# Designing a minibinder against YjcF

The target was YjcF, a putative bacterial N-acetyltransferase.

Target sequence: MPQFREIAHNSDDYRRACRLRQAVLRSPLGLDLFQEDLAGEADQLHFGLFEAAELLACVVAKPTSPTAVQLRQMAVDPTQQGRGYGRRLLGSVEPALVERGYTSVTLHARVPAIGFYEKLGYRLVGGEFEEVGIAHVEMQKDLDG

Starting binder sequence: NPEGPGENLREIERLARQIQEAIRELRRFERETAGNPDDPAVRRERRRLRRRLRELIERYAMFYPIQ

Computed backbone of the complex, before any changes:
Amino acid sequence: MPQFREIAHNSDDYRRACRLRQAVLRSPLGLDLFQEDLAGEADQLHFGLFEAAELLACVVAKPTSPTAVQLRQMAVDPTQQGRGYGRRLLGSVEPALVERGYTSVTLHARVPAIGFYEKLGYRLVGGEFEEVGIAHVEMQKDLDG
Amino acid sequence: NPEGPGENLREIERLARQIQEAIRELRRFERETAGNPDDPAVRRERRRLRRRLRELIERYAMFYPIQ
């Protein structure tokens, strides 16, 4: 039933994605997504999982080279947490990235989430580092293209 | 380790409120102690407040594993 879609940066769905990101990734930390450089996100890829017009989950893929992207800011509607929509969204994003010619994906995982990503085929590629006072690691997955 | 959508929502909302309260408390403390930030008691309390905030954020991040 949920449908995977790419989100155009200048669309109502992008505004829905930004509202979700603000609500679950920024506001609880006292941060404001709308003071960040959202215009600069026009060169990044935006993906969502939808039920009709309702956004269930979203993620940003930022190109880091002609063949690599970094996944950023995955958000899931809090009323929909625990239903596997994050994993489902990533499972749809990866083939879409392959279609565009990307061969690798990186992400910055919070340390407690390493096992989740290992089960999805990601591996550690760097040591721990701190972001906003929280330990993270860089993980990478090679895509079959 | 929340189970099911209703329990997850309650935990997410509870943690978000606690984080916001902890941020407000830390900011208030920093304002109230700005004239003597290097006092050992002030440093100890700032560390405690920051540690509490970090602990709450780490629990919240289990629901949102990508930065």
């Amino acid at each position: 039933m949920p449908q995977f879609r790419e989100i155009a940066h200048n669309s109502d769905d992008y505004r829905r994605a930004c509202r979700l990101r603000q609500a679950v990734l920024r506001s609880p930390l006292g941060l404001d997504l709308f003071q960040e450089d959202l215009a600069g996100e026009a060169d990044q890829l935006h993906f969502g999982l939808f039920e009709a017009a309702e956004l269930l989950a979203c993620v940003v893929a930022k190109p880091t080279s002609p063949t690599a992207v970094q996944l950023r800011q995955m958000a899931v509607d809090p009323t929909q947490q625990g239903r596997g929509y994050g994993r489902r969204l990533l499972g749809s994003v990866e083939p879409a990235l392959v279609e565009r010619g990307y061969t690798s994906v990186t992400l910055h995982a919070r340390v407690p989430a390493i096992g989740f990503y290992e089960k999805l085929g990601y591996r550690l590629v760097g040591g721990e580092f701190e972001e906003v006072g929280i330990a993270h690691v860089e993980m990478q997955k090679d895509l079959d293209g | 380790n929340p189970e099911g959508p209703g329990e997850n929502l309650r935990e997410i909302e509870r943690l978000a409120r606690q984080i916001q309260e902890a941020i407000r408390e830390l900011r208030r403390f920093e304002r109230e102690t700005a004239g003597n930030p290097d006092d050992p008691a002030v440093r100890r309390e700032r560390r405690r407040l920051r540690r509490r905030l970090r602990e709450l954020i780490e629990r919240y991040a289990m629901f949102y594993p990508i930065q």

All structures and binding outcomes here were computed, and none was measured in an assay.

## A16I, I23R and I66A

In the starting binder, A16 and I23 of helix 1 touched target P28 and L29, respectively. I66, in the C-terminal tail, lay against target L71, R72, M74 and Y117. With these mutations, the binder's hold was predicted to loosen. No reliable complex emerged. Shortening I66 may have left a largely hydrophobic pocket underfilled, though all three changes could have contributed.

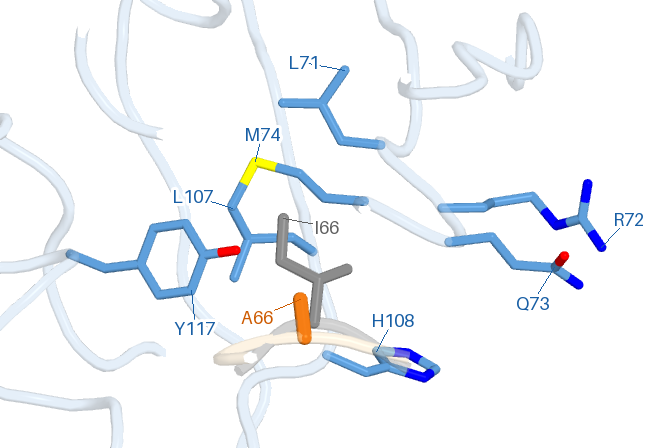
Binder I66A near target L71, R72, M74 and Y117, with the old side chain gray, the new one orange and target residues blue. In every panel, a dashed line is a polar contact in that particular model; a bond that most other predictions lack is treated as absent in the text.

## Y64D and I66Y

Beside the pocket residue I66, binder Y64 contacted target V24, L25, V76 and Q81 and hydrogen-bonded to the V76 backbone. The predictions suggested that these mutations would severely compromise binding. The pose was uncertain, but aspartate probably suited that nonpolar surface poorly, and a rigid ring at 66 may not have fitted.

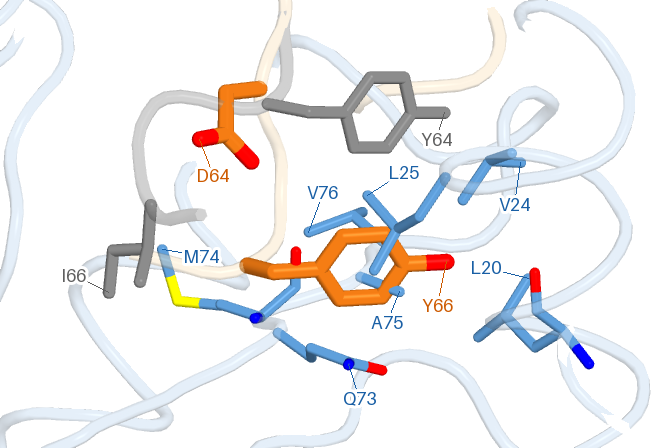
Binder Y64D and I66Y overlaid on the parent pose, near target V24, L25, M74 and V76.

## P5H and I57Y

Binder P5 only grazed target T79, Q81 and R83, while I57 in helix 2 rested on target L29 and I134. The pair likely made a looser binder than the parent sequence. Its placement was unresolved, so crowding by the larger tyrosine remained only a possibility.

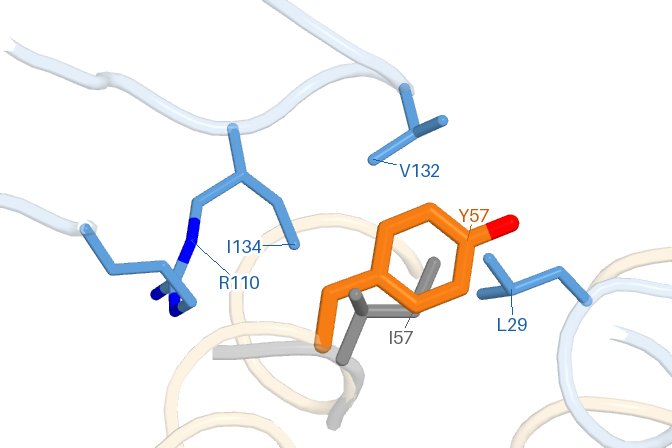
Binder I57Y near target L29, R110 and I134.

## L9N, A16W and I57W

Binder L9 lay on target P78 and T79, A16 on P28, and I57 on L29 and I134. Predicted affinity fell sharply for this design, which had no dependable pose. The tryptophans may have been too bulky, and asparagine offered less nonpolar surface than leucine.

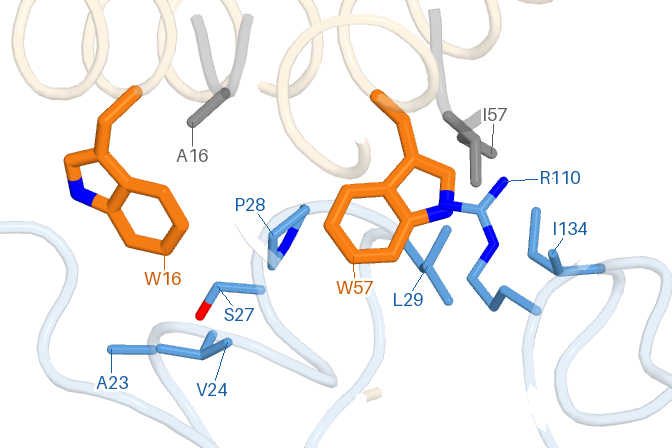
Binder A16W and I57W near target P28, L29, R110 and I134.

## G4Q and Q67Y

Binder G4 had no lasting target contact. The terminal Q67 made backbone hydrogen bonds with target Q73 and H108, hydrogen-bonded to R110 and touched H136. This design was expected to bind much less tightly than the parent sequence. It could not be placed with confidence, perhaps because tyrosine disturbed the polar network around the binder's end.

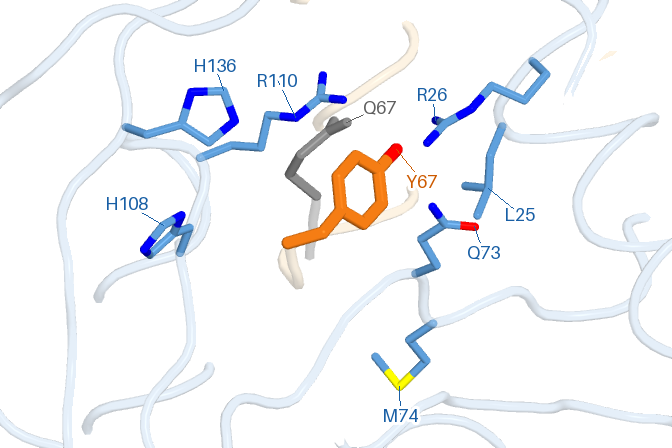
Binder Q67Y overlaid on the parent pose, near target Q73, H108, R110 and H136.

## F63Y and Q67D

Binder F63, at the end of helix 2, touched target Q81 and hydrogen-bonded to it through the backbone, while Q67 held the terminal network. These mutations were predicted to leave binding about unchanged, and the starting sequence remained the parent.

Y63 kept the same contacts. D67 formed salt bridges with target R26 and R110, but lost the H108 bond and sat near the like-charged E131. These effects may have canceled.

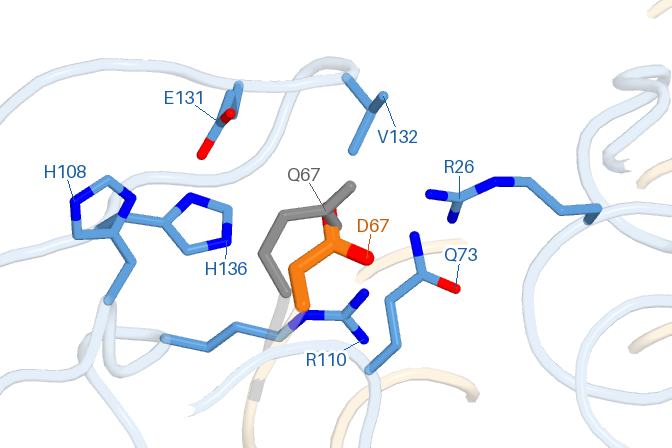
Binder Q67D among target R26, R110, E131 and H136.

## I23M and Y64L

Binder I23 touched target L29, and Y64 covered target V24, L25, V76 and Q81. With both replaced, the modelled hold loosened greatly, and no convincing pose was found. Leucine has neither tyrosine's ring nor its hydroxyl, so hydrophobicity alone may have been insufficient at 64.

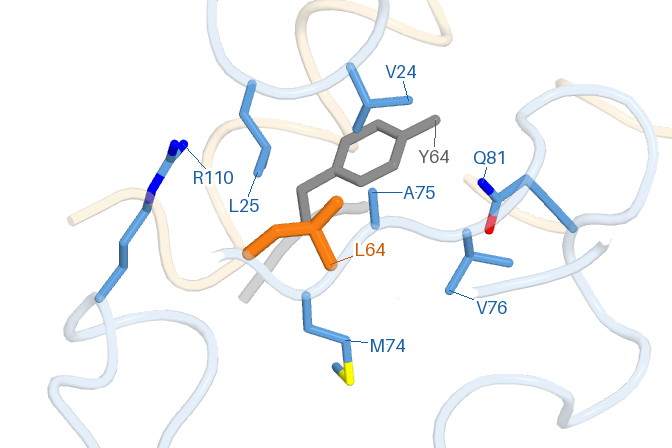
Binder Y64L near target V24, L25, V76 and Q81.

## N8S and M62E

Binder N8 touched target Q81 and hydrogen-bonded to its backbone, while M62 leaned on target P112. These mutations would probably impair binding, according to the predictions. Without a trustworthy complex the cause was unclear, though glutamate would be a poor partner for a nonpolar proline ring.

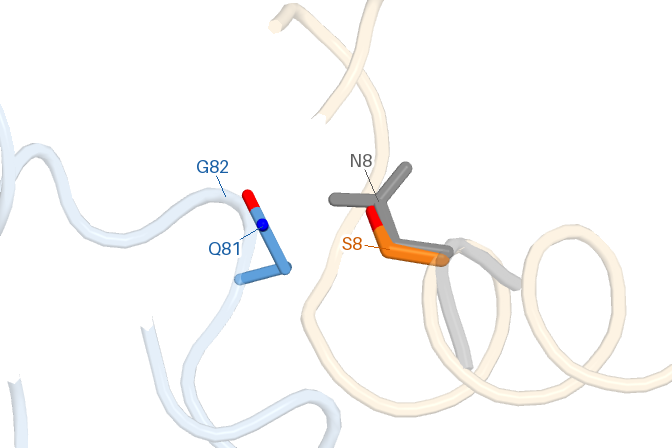
Binder N8S beside target Q81 and G82.

## I57D and Q67S

Binder I57 contacted target L29 and I134, and Q67 bonded with target Q73, H108 and R110. The pair was predicted to make a tighter binder, and this design became the parent sequence.

D57 kept the I134 contact and formed a salt bridge with target R110. S67 retained the bonds to Q73 and R110, lost the one to H108 and gained one to H136. Elsewhere, binder R50 paired with target E130, and binder Q20 made a backbone bond with target P28. Compact polar residues plausibly suited the surroundings of R110, although neither mutation was tested alone.

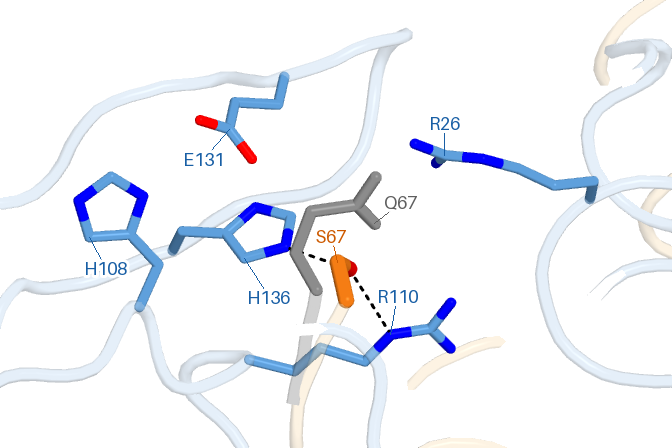
Binder Q67S near target H108, R110 and H136.

## L9Y and I66M

In the new parent sequence, L9 touched target P78 and T79, and I66 touched target R72, M74, L107 and Y117. Computed affinity increased with these mutations, and both were carried forward.

Y9 kept the same partners, while M66 added target L71 and Q73. Flexible, unbranched methionine may have filled the pocket more completely, though the tyrosine could also have helped.

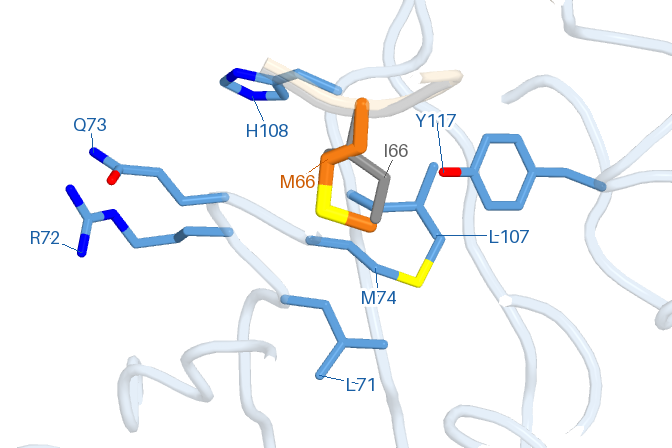
Binder I66M among target L71, R72, Q73, M74, L107 and Y117.

## L53V, R54K and P65G

In helix 2, binder L53 rested on target G133 and I134, and R54 brushed target E130. P65 in the tail contacted target M74, F116 and Y117 and made a backbone bond with R110. This design was expected to bind far less tightly than its parent. Its pose was undetermined, but glycine probably cost both packing and tail rigidity.

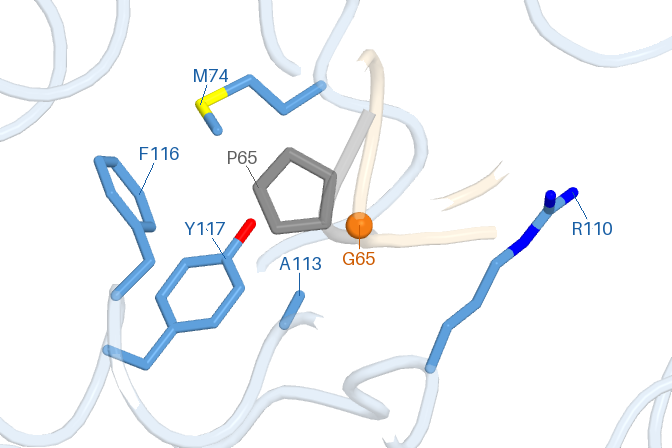
Binder P65G near target M74, R110, F116 and Y117.

## P5D, Y60F and P65A

Binder P5 now touched target T79 and Q80, Y60 hydrogen-bonded to the target V24 backbone, and P65 lay against target M74, F116 and Y117. The mutations were predicted to leave a much poorer binder, with no credible pose. Phenylalanine lacks the hydroxyl that probably bonded to V24, and alanine lacks proline's constraining ring. Either loss could have mattered.

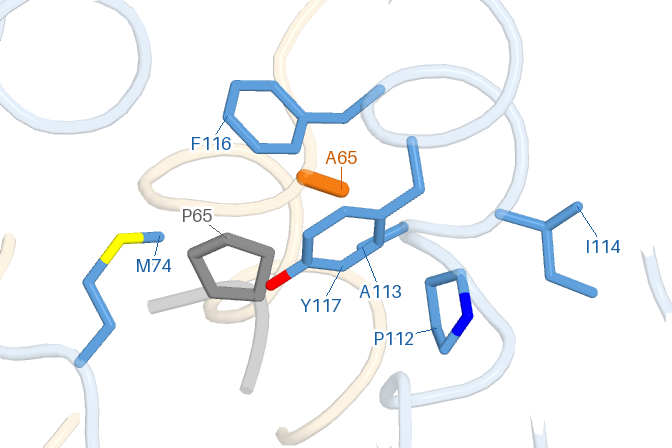
Binder P65A overlaid on the parent pose, near target M74, F116 and Y117.

## E13L, I19L and R50K

Binder E13 made no persistent target contact, I19 touched target P28, and R50 formed a salt bridge with target E130. With these mutations, the hold was predicted to tighten, and the design became the parent sequence.

L13 stayed off the interface, while L19 and K50 kept their predecessors' partners. Binder R27 gained a bond to the target G30 backbone and Y60 regained contact with target P28, but two contacts were lost elsewhere. The contacts did not clearly explain the gain.

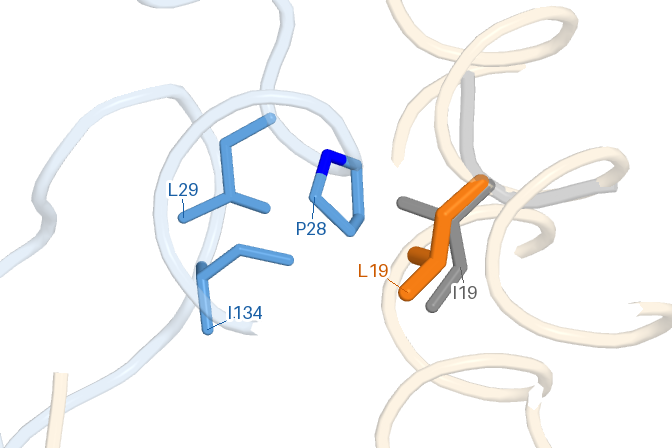
Binder I19L near target P28, L29 and I134.

## D57Q, Y60E and M66E

Binder D57 paired with target R110, Y60 engaged target V24 and P28, and M66 filled the pocket by target M74, L107 and Y117. The predictions indicated that these mutations would badly compromise binding. No pose was dependable. Losing a salt bridge, losing a ring and burying a charge were all plausible causes.

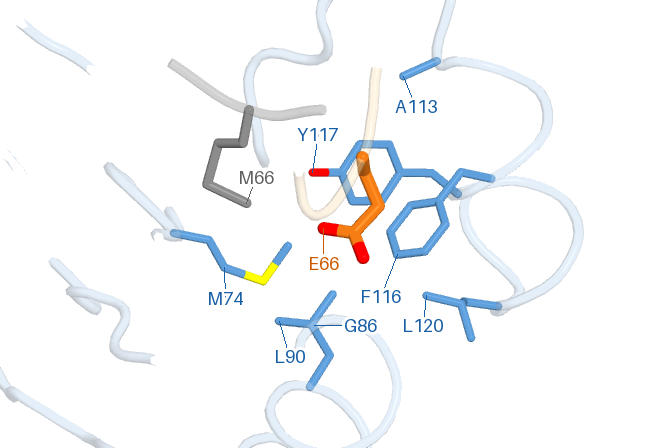
Binder M66E overlaid on the parent pose, near target M74, F116 and Y117.

## I23V, E58A and Y64N

Binder I23 touched target L29, E58 skimmed target P112, and Y64 contacted target V24, L25, A75, V76 and Q81. Together, the mutations were predicted to make a far looser binder.

V23 added target V132 and A58 settled against P112, but N64 kept only V24 and lacked the V76 hydrogen bond. Losing the tyrosine was the likeliest cause, consistent with the aspartate and leucine designs.

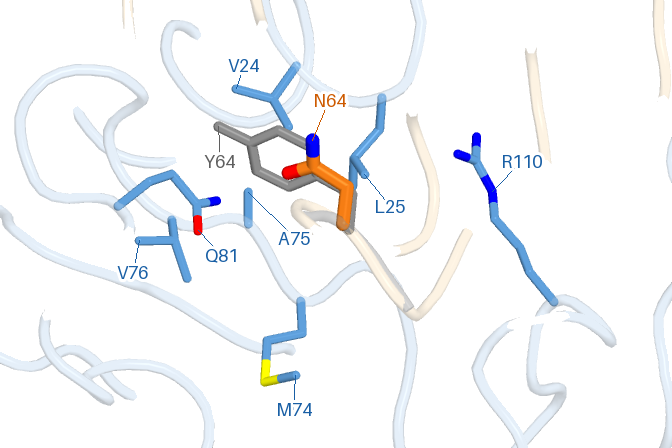
Binder Y64N near target V24, L25, V76 and Q81.

## N8I and F63Y

Binder N8 and F63 both touched and hydrogen-bonded to target Q81. Predicted affinity after these mutations roughly matched that of the parent sequence, which was retained. I8 kept the contact without the hydrogen bond, suggesting that this bond was dispensable, and Y63 again behaved like phenylalanine.

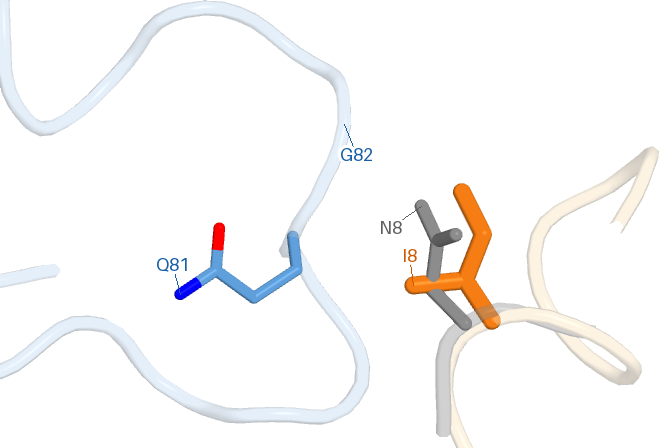
Binder N8I beside target Q81 and G82.

## The final design

The best design carried L9Y, E13L, I19L, R50K, I57D, I66M and Q67S. It was predicted to bind far better than the starting sequence, with a confidently modelled interface.

Final binder sequence: NPEGPGENYREILRLARQLQEAIRELRRFERETAGNPDDPAVRRERRRLKRRLRELDERYAMFYPMS

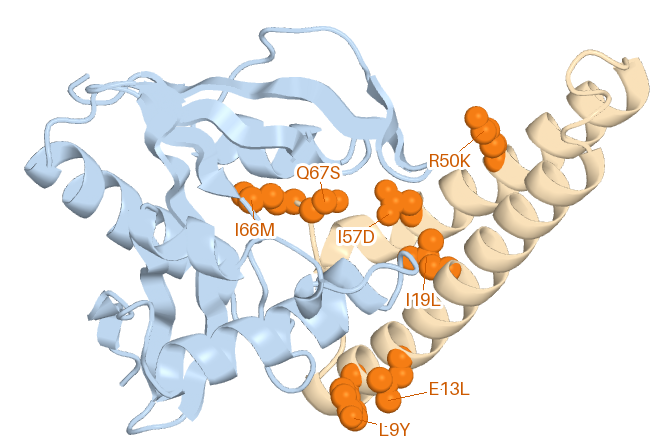
The final complex, with the target pale blue, the binder pale orange and side chains that differ from the start as orange spheres.

## What YjcF wants from a binder

Mutations always came in groups, so preferences at single positions were inferred. The predictions favored an interface carried by the binder's tail: tyrosine at 64 against target V24, L25 and V76, proline at 65 against target M74, F116 and Y117, and a flexible hydrophobic residue such as methionine at 66.

Around target R110, they favored aspartate at binder position 57 and a small polar residue such as serine at 67. Support came from binder Y60 bonding to target V24, a positive charge at 50 facing target E130, and helix 1 packing on target P28, L29 and P78. Position 63 accepted phenylalanine or tyrosine.

The predictions disfavored designs that replaced Y60, Y64 or P65, put large rings at 57 or 67, or placed alanine, tyrosine or glutamate at 66.